The surface this nanobody covers consists of a stretch of helix, neighbouring strands and loops, where acidic side chains sit beside hydrophobic ones. It belongs to an IraD/Gp25-like domain-containing protein from a Hydrogenophaga species. All structures and changes in binding described here come from computational evaluation of predicted interfaces, not from measurement.

Target sequence: MLNDRAARLATDVDDIHQEVLLVLYTPLGADIHRPDFGCEWWQWIDSPINYARPHIVRAVVSAIERWVIRIELVRVVLTQRDDNNYASKDLLVEWKFADGVAEQIFSSNVRLDDLLASLGVITQ

Starting nanobody: EVQLVESGGGLVQAGGSLGLSCSASGLDLGGSSMGWYRQAPGKQREFVARISYSGGTYYADTVKGRFTISRDNAKNTVYLQMNSLKPEDTAVYYCSSRRLDEPRYWGQGTLVTVSS

The two are predicted to dock like this:
Amino acid sequence: MLNDRAARLATDVDDIHQEVLLVLYTPLGADIHRPDFGCEWWQWIDSPINYARPHIVRAVVSAIERWVIRIELVRVVLTQRDDNNYASKDLLVEWKFADGVAEQIFSSNVRLDDLLASLGVITQ
Amino acid sequence: EVQLVESGGGLVQAGGSLGLSCSASGLDLGGSSMGWYRQAPGKQREFVARISYSGGTYYADTVKGRFTISRDNAKNTVYLQMNSLKPEDTAVYYCSSRRLDEPRYWGQGTLVTVSS
Repeated sequence: MLNDRAARLATDVDDIHQEVLLVLYTPLGADIHRPDFGCEWWQWIDSPINYARPHIVRAVVSAIERWVIRIELVRVVLTQRDDNNYASKDLLVEWKFADGVAEQIFSSNVRLDDLLASLGVITQ
Repeated sequence: EVQLVESGGGLVQAGGSLGLSCSASGLDLGGSSMGWYRQAPGKQREFVARISYSGGTYYADTVKGRFTISRDNAKNTVYLQMNSLKPEDTAVYYCSSRRLDEPRYWGQGTLVTVSS
């Protein structure tokens, strides 16, 4: 039997994860009511990790800080799974609830090459 | 050295208004998430409001519609405008900042007392 508070917390964390994915999934201009909603990280996905990291991290941080207002970012880490495949990049986003006083840290993990494949289908 | 200095606290009648300021030194607000927290005597510190460096704002339910957070990056200052004040708003108000990969910084606090 799950605790009602624990069930609500799990739901809130899932909601945040979906908000993060939505921001990263949305090309700028795709939301006609909010043309600046979204993120432009994909421009650097095929670049070497040391070149891509500052650009992708800046783009992700800027978008999340602007649009996912219920959280406070703690850390954003970009890694590459396969040295021979520049697109094999993973994004770790560590965050806390903005209204939480205790430093309880949560994370969202995003495989950017999977997200790029979805974005490419949409933009074709 | 990061230093956050609050000002503007004082005694105000219920229903009144008061503006708080937080001057920052040793950091640039352009890269910082800024916030206000408060602590009433005998209670735990609680969240009041947050403003991201991109200007997004977020409020505790207990203050939404009455309090407004804003920033002036040219003056390196964050503000909290408090309207329709209630005795329950009596607390020490703390300014806070966070940047990626850094600990949270706190100001010394400024006391707000709302008389009934």

Residues are numbered sequentially along each chain, without an antibody scheme. Replacements are always in the binder, and the residues they contact are the target's. At the outset, the binder's CDR2 lies against the target's helix around Glu65, while CDR3 meets the strand carrying Glu72, Leu73 and Val74. Each trial modifies the current lead, initially the starting nanobody, and is compared with it.

Trial 1 combines p.Ser33Arg, p.Arg98Val and p.Leu100Trp. Ser33 hydrogen-bonds to target Glu72, Arg98 forms salt bridges with Glu72 and Glu103, and Leu100 rests against Val61, Leu73 and Val74. The modelled interaction gets much weaker, with no reliable pose. Valine cannot pair with the glutamates, and tryptophan may crowd the strand.

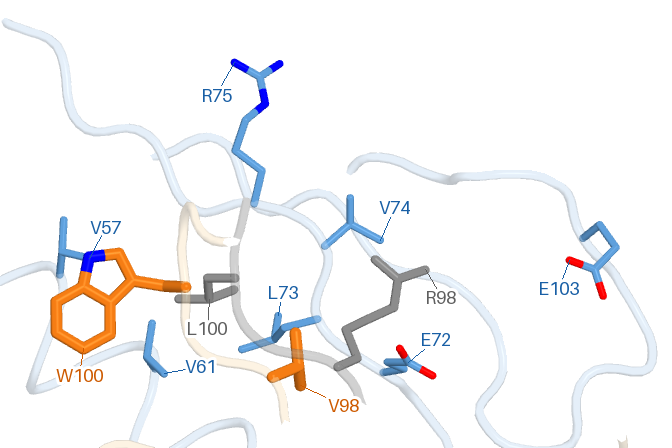
Binder p.Leu100Trp and p.Arg98Val near target Glu72, Leu73, Val74 and Glu103, with old side chains gray, new ones orange and target residues blue. Only one of the repeated predictions is pictured each time, with dashes for its possible hydrogen bonds; only those that persist from model to model count as bonds in the text.

Trial 2 makes p.Tyr58Leu, p.Arg98Lys and p.Asp101Glu. Tyr58 touches target Ile69, Arg70, Ala98 and Asp99, Arg98 bridges the glutamates, and Asp101 bonds backbone to backbone with Val74. Predicted binding falls sharply, and the placement becomes uncertain. Lysine's charge may not substitute for arginine's broad guanidinium group, though the other replacements could be responsible.

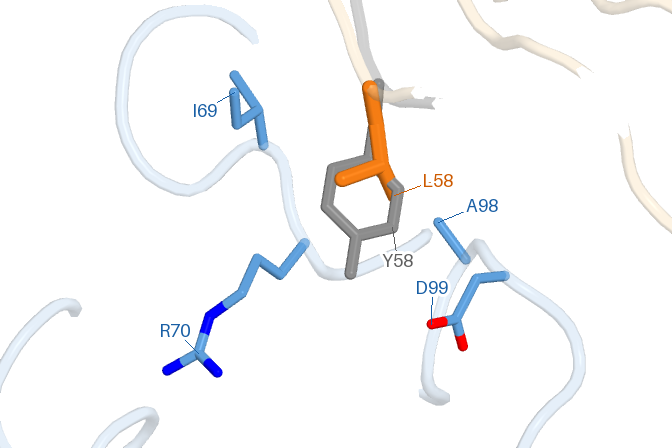
Binder p.Tyr58Leu beside target Ile69, Arg70, Ala98 and Asp99.

Trial 3 introduces p.Ser32Ala, p.Ser52Gly and p.Gly56Tyr. Ser32 has no steady contact, Ser52 hydrogen-bonds to the backbone of target Glu65, and Gly56 grazes Ile69. The modelled interaction gets much stronger, and this becomes the current lead.

Tyr56 now lies against Glu65 and Arg66, while Gly52 only brushes Glu65 and Ala32 makes no lasting contact. Binder Tyr53 gains packing and a hydrogen bond to the Leu73 backbone, and Ser54 reaches Ser62. Ser33 loses its bond to Glu72, and framework Phe47 leaves Ala98 and Asp99. The added ring and smaller residue 52 may let CDR2 fit the helix better, but their effects are not separated.

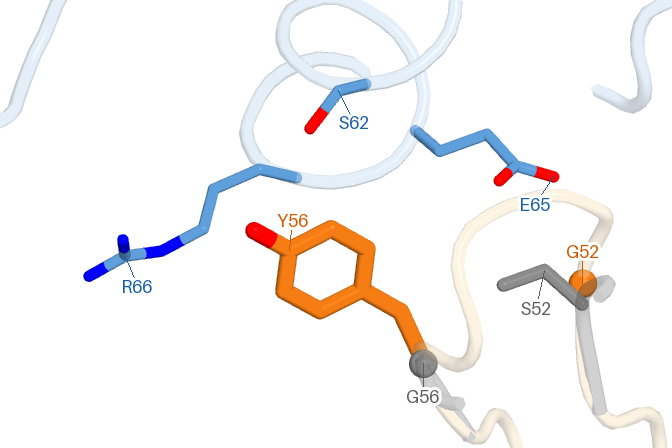
Binder p.Gly56Tyr and p.Ser52Gly beside target Ser62, Glu65 and Arg66.

Trial 4 brings p.Ser33Tyr, p.Tyr56Thr and p.Tyr58Arg. Ser33 skims target Glu72, Tyr56 covers Glu65 and Arg66, and Tyr58 now touches Ile69 and bonds to the Glu65 backbone. The modelled interaction gets weaker. Tyr33 reaches Glu65, Glu72 and Leu73, Thr56 meets Ile69, and Arg58 touches Arg70 and forms a salt bridge with Asp99. However, Tyr53 loses Leu73 and Ser54 loses Ser62, suggesting that the new contacts cost CDR2 its fit.

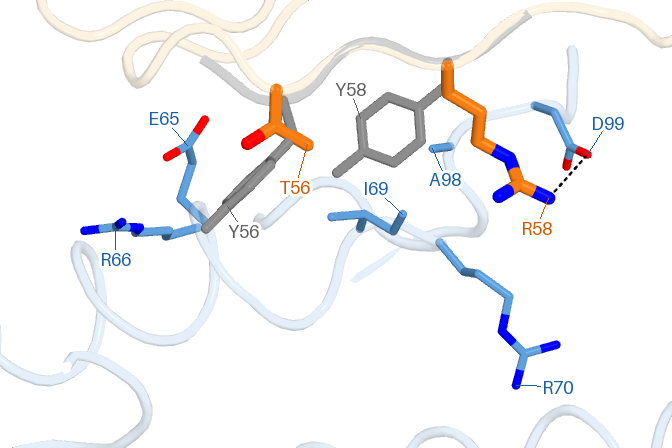
Binder p.Tyr58Arg and p.Tyr56Thr near target Glu65, Arg66, Ile69, Arg70 and Asp99.

Trial 5 tests p.Tyr53Phe, p.Arg99Asn and p.Leu100Ile. Tyr53 sits against target Val61, Glu65 and Leu73, Arg99 grazes Val74, and Leu100 touches Leu73 and Val74. The result is a far weaker modelled interaction and no dependable pose. Phenylalanine lacks the hydroxyl that bonds to the Leu73 backbone, which may contribute.

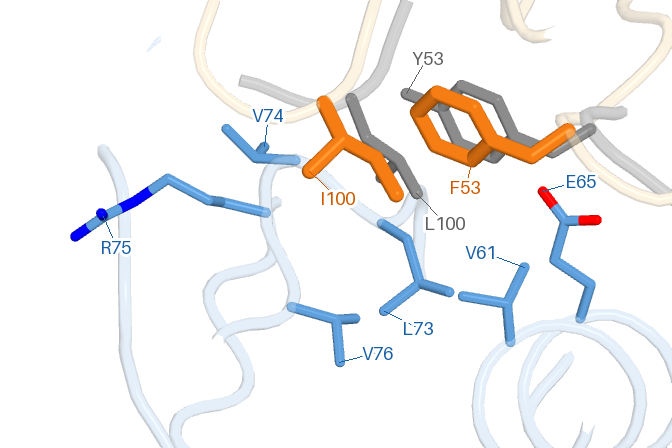
Binder p.Tyr53Phe and p.Leu100Ile near target Val61, Glu65, Leu73 and Val74.

In trial 6, the replacements are p.Gly52Arg, p.Tyr58Lys and p.Arg104Tyr. Gly52 brushes target Glu65, Tyr58 contacts Glu65 and Ile69, and Arg104 pairs with Glu72 near the like-charged Lys96. The modelled interaction weakens greatly, leaving the pose unresolved. Arginine may not fit at 52, and tyrosine at 104 cannot keep the salt bridge.

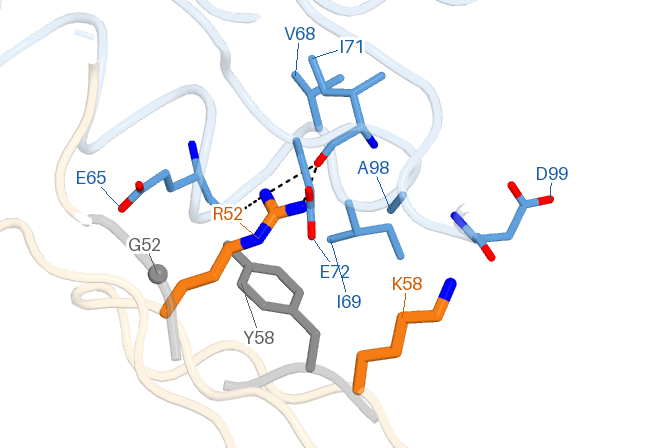
Binder p.Gly52Arg and p.Tyr58Lys near target Glu65, Ile69 and Glu72.

Trial 7 joins p.Gly31Asp, p.Tyr53Leu and p.Arg98Met. Gly31 has no stable contact, Tyr53 spans helix and strand, and Arg98 pairs with target Glu72 and Glu103. Predicted binding drops steeply, without a clear pose. The hydrophobic substitutes supply neither tyrosine's hydroxyl nor arginine's charge, both plausible losses.

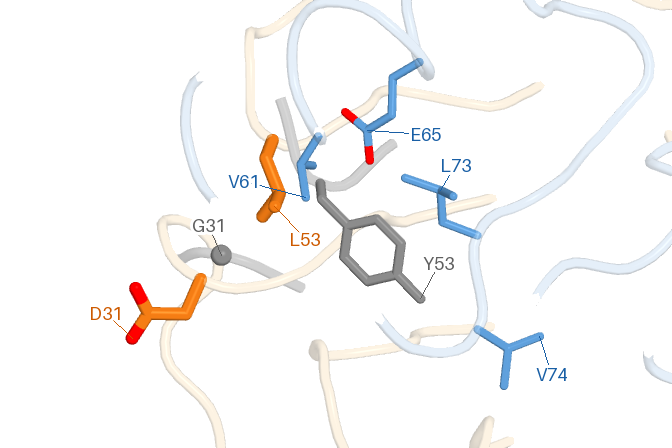
Binder p.Tyr53Leu and p.Gly31Asp, with target Val61, Glu65 and Leu73.

Trial 8 applies p.Leu29Ile, p.Tyr53Arg and p.Tyr56Arg. Leu29 makes no steady contact, while the tyrosines together cover target Val61, Glu65, Arg66 and Leu73. The modelled interaction gets much weaker. Arg53 retains Glu65 but loses Val61 and Leu73, Arg56 touches Ile69 and bonds to the Arg66 backbone, and Ile29 remains without contact. Ser54 also loses its hold on the helix. Aromatic packing seems to suit this patch better than added positive charge.

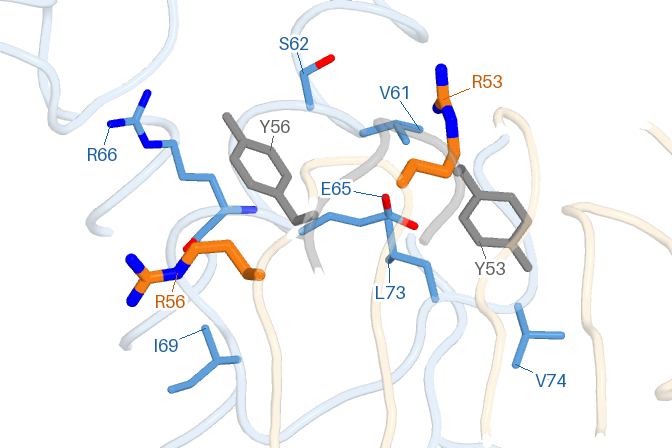
Binder p.Tyr53Arg and p.Tyr56Arg near target Val61, Glu65, Arg66 and Leu73.

Trial 9 groups p.Leu29Ile, p.Thr57Leu and p.Asp101Gly. Neither Leu29 nor Thr57 steadily touches the target, while Asp101 leans on Arg75 and bonds to the Val74 backbone. The modelled interaction gets stronger, making this the current lead. Gly101 keeps the backbone bond but gives up Arg75, and Ile29 and Leu57 add no lasting contact. The contacts do not explain the gain; a change in loop shape is one possibility.

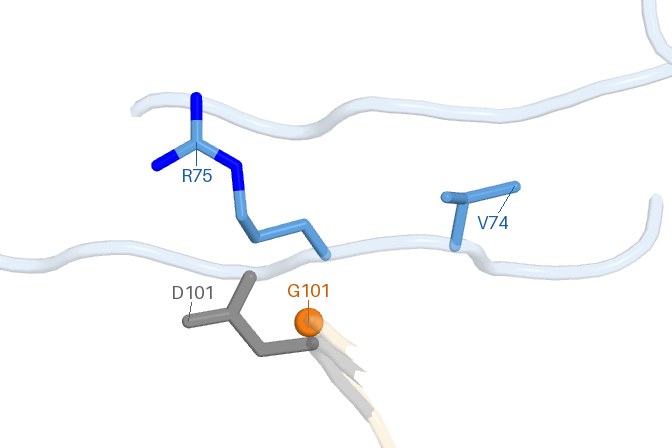
Binder p.Asp101Gly beside target Val74 and Arg75.

Trial 10 consists of p.Tyr53Trp, p.Tyr56Lys and p.Arg104Ala. Tyr53 touches target Val61, Glu65 and Leu73, Tyr56 covers Glu65 and Arg66, and Arg104 now pairs with both Glu72 and Glu103. A much weaker modelled interaction follows, with no trustworthy placement. Altered ring shape at 53, lost packing at 56 and lost salt bridges could all contribute.

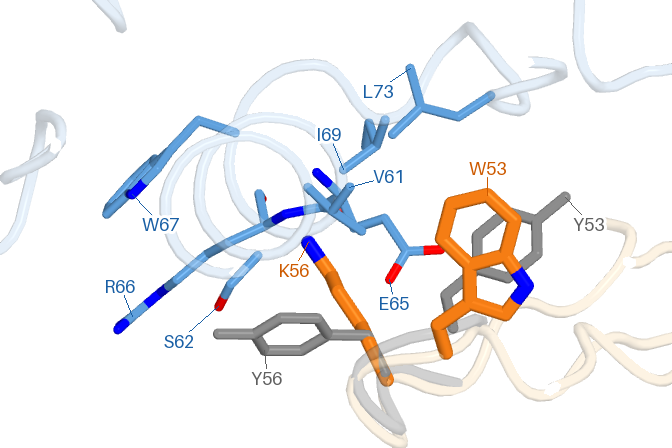
Binder p.Tyr53Trp and p.Tyr56Lys near target Val61, Glu65, Arg66 and Leu73.

Trial 11 uses p.Ser54Trp, p.Tyr58Trp and p.Gly101Glu. Ser54 touches target Ser62 and hydrogen-bonds to Glu65, Tyr58 contacts Glu65 and Ile69, and Gly101 bonds to Val74. Computed binding is far weaker, and the pose is doubtful. Tryptophan may be too bulky where a small serine meets the helix.

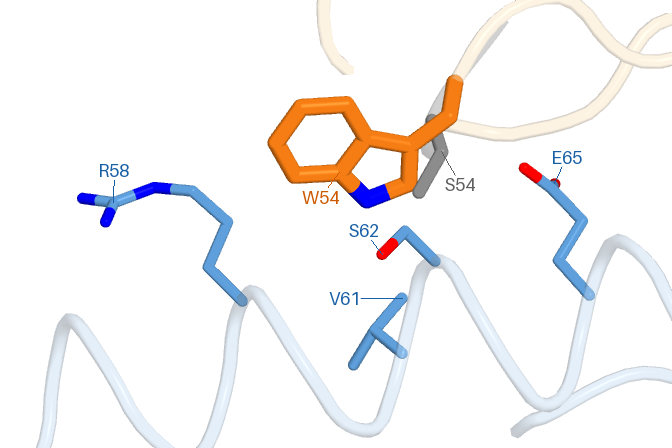
Binder p.Ser54Trp near target Arg58, Val61, Ser62 and Glu65.

Trial 12 combines p.Ser33Arg, p.Arg98Thr and p.Leu100Phe. Ser33 grazes target Glu72, Arg98 touches Val74 and bridges Glu72 and Glu103, and Leu100 rests on Leu73. The modelled interaction gets much weaker, and no firm pose emerges. As in trial 1, arginine at 33 apparently fails to compensate for its removal at 98, though position 100 also changes both times.

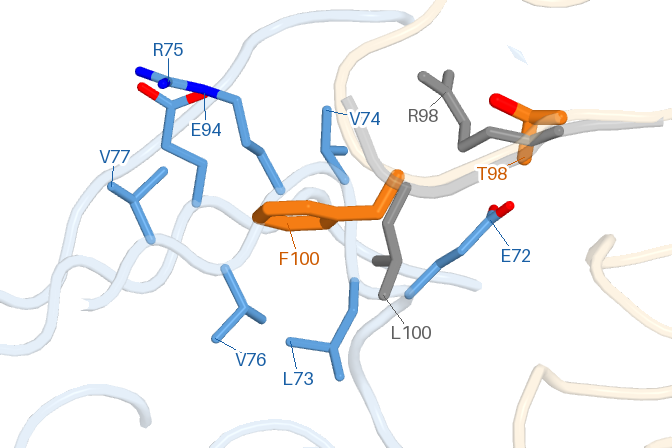
Binder p.Leu100Phe and p.Arg98Thr beside target Glu72, Leu73 and Val74.

For trial 13, the replacements are p.Tyr53Glu, p.Tyr58Ile and p.Leu100Tyr. Tyr53 and Leu100 both touch target Leu73, and both tyrosines contact Glu65. The modelled interaction loses much of its strength, and the binder cannot be placed reliably. Target Glu65 may repel a glutamate at 53, while isoleucine cannot reproduce Tyr58's side-chain hydrogen bond.

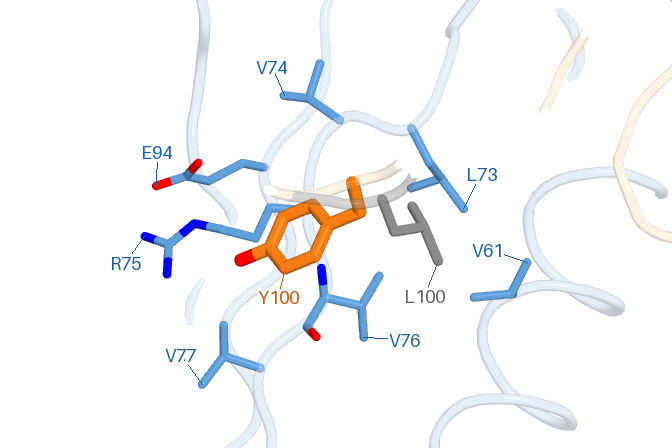
Binder p.Leu100Tyr near target Val61, Leu73, Val74 and Arg75.

Trial 14 makes p.Tyr56Lys, p.Arg98Leu and p.Gly101Ser. Tyr56 lies on target Glu65 and Arg66, Arg98 pairs with Glu72 and Glu103, and Gly101 bonds to Val74. Predicted binding weakens sharply, with no settled pose. Leucine removes the salt bridges, and lysine may sit poorly beside positively charged Arg66.

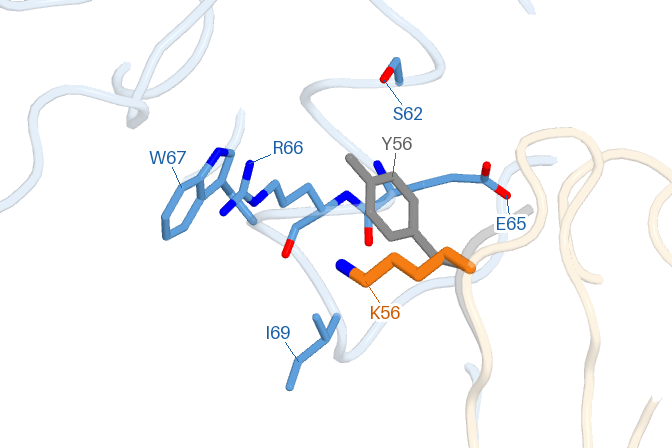
Binder p.Tyr56Lys near target Ser62, Glu65 and Arg66.

Trial 15 introduces p.Tyr53Asp, p.Gly55Thr and p.Tyr58Ile. Both tyrosines hydrogen-bond to target Glu65, which Gly55 just brushes. Here the modelled interaction gets far weaker and the placement is unreliable. Aspartate is probably too short to reach Leu73, and threonine may strain the CDR2 turn.

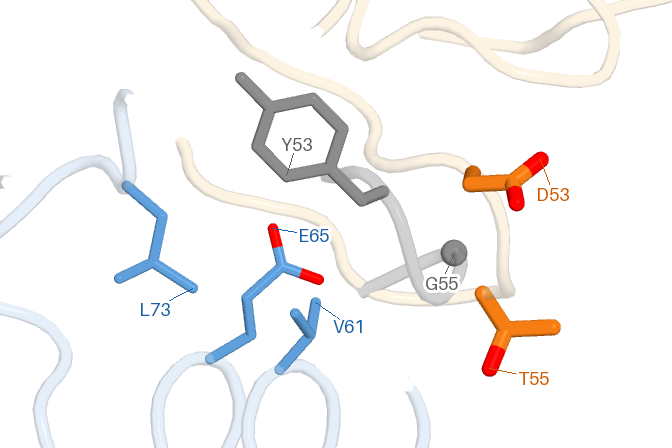
Binder p.Tyr53Asp and p.Gly55Thr near target Val61, Glu65 and Leu73.

Trial 16 tests p.Gly52Asn, p.Ser54Gly and p.Tyr58Leu. Gly52 skims target Glu65, while Ser54 and Tyr58 hydrogen-bond to it. Modelled binding suffers a large drop, and the pose remains uncertain. Removing both hydroxyls may loosen the hold on Glu65, and asparagine may crowd the loop.

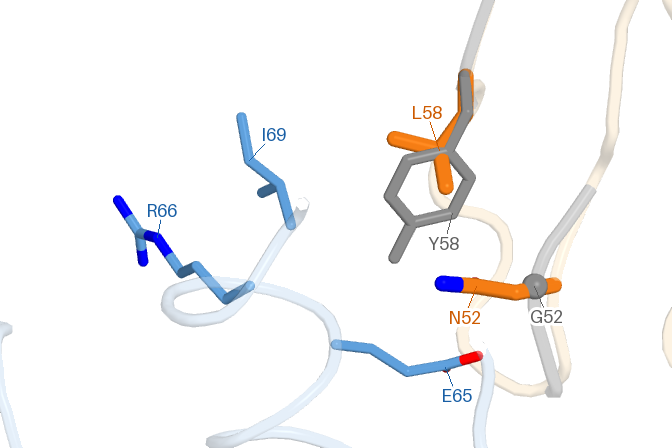
Binder p.Tyr58Leu and p.Gly52Asn near target Glu65, Arg66 and Ile69.

Trial 17 brings p.Tyr53Arg, p.Ser54Asn and p.Leu100Arg. Tyr53 contacts target Val61, Glu65 and Leu73, Ser54 meets Ser62 and Glu65, and Leu100 touches Leu73. The modelled interaction gets much weaker, without a credible pose. Positive charges likely suit the hydrophobic patch around Val61 and Leu73 poorly.

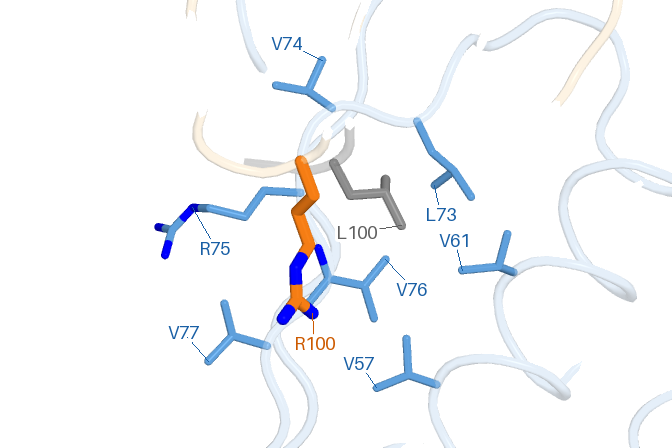
Binder p.Leu100Arg near target Val61, Leu73, Val74 and Arg75.

The best design overall comes from trial 9 and carries p.Leu29Ile, p.Ser32Ala, p.Ser52Gly, p.Gly56Tyr, p.Thr57Leu and p.Asp101Gly. Its interface is predicted with confidence, and its modelled interaction is much stronger than the starting nanobody's.

Final nanobody: EVQLVESGGGLVQAGGSLGLSCSASGLDIGGASMGWYRQAPGKQREFVARIGYSGYLYYADTVKGRFTISRDNAKNTVYLQMNSLKPEDTAVYYCSSRRLGEPRYWGQGTLVTVSS

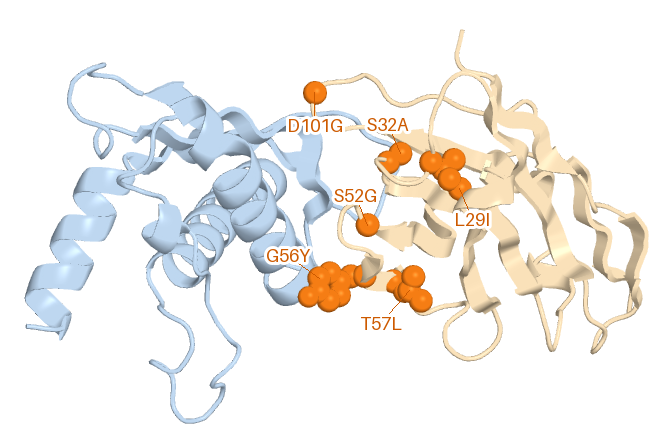
The final complex, with the target pale blue, the binder pale orange and side chains that differ from the start as orange spheres.

Because replacements always come in groups, preferences at single positions remain inferences. On the target's helix, the predictions favor a CDR2 combining aromatic packing with hydrogen bonds to Glu65. Binder Tyr53 links Val61 to Leu73, Tyr56 covers Glu65 and Arg66, and Tyr58 reaches Ile69, with small residues, Gly52 and Ser54, alongside them.

Along the strand, the predictions favor binder Arg98 and Arg104 facing target Glu72 and Glu103, leucine at 100 against Leu73, and Gly101 bonding to the Val74 backbone. Arg50 also rests on Glu72, and framework Tyr37, Arg45 and Trp106 meet target Val101, though none of these is varied.

The predictions argue against replacing Tyr53, Tyr58 or either glutamate-pairing arginine, even with similar residues. Added bulk at 52 or 54, aromatic rings at 100, and charged side chains at 53, 56 or 100 likewise appear only in designs with weaker predicted binding.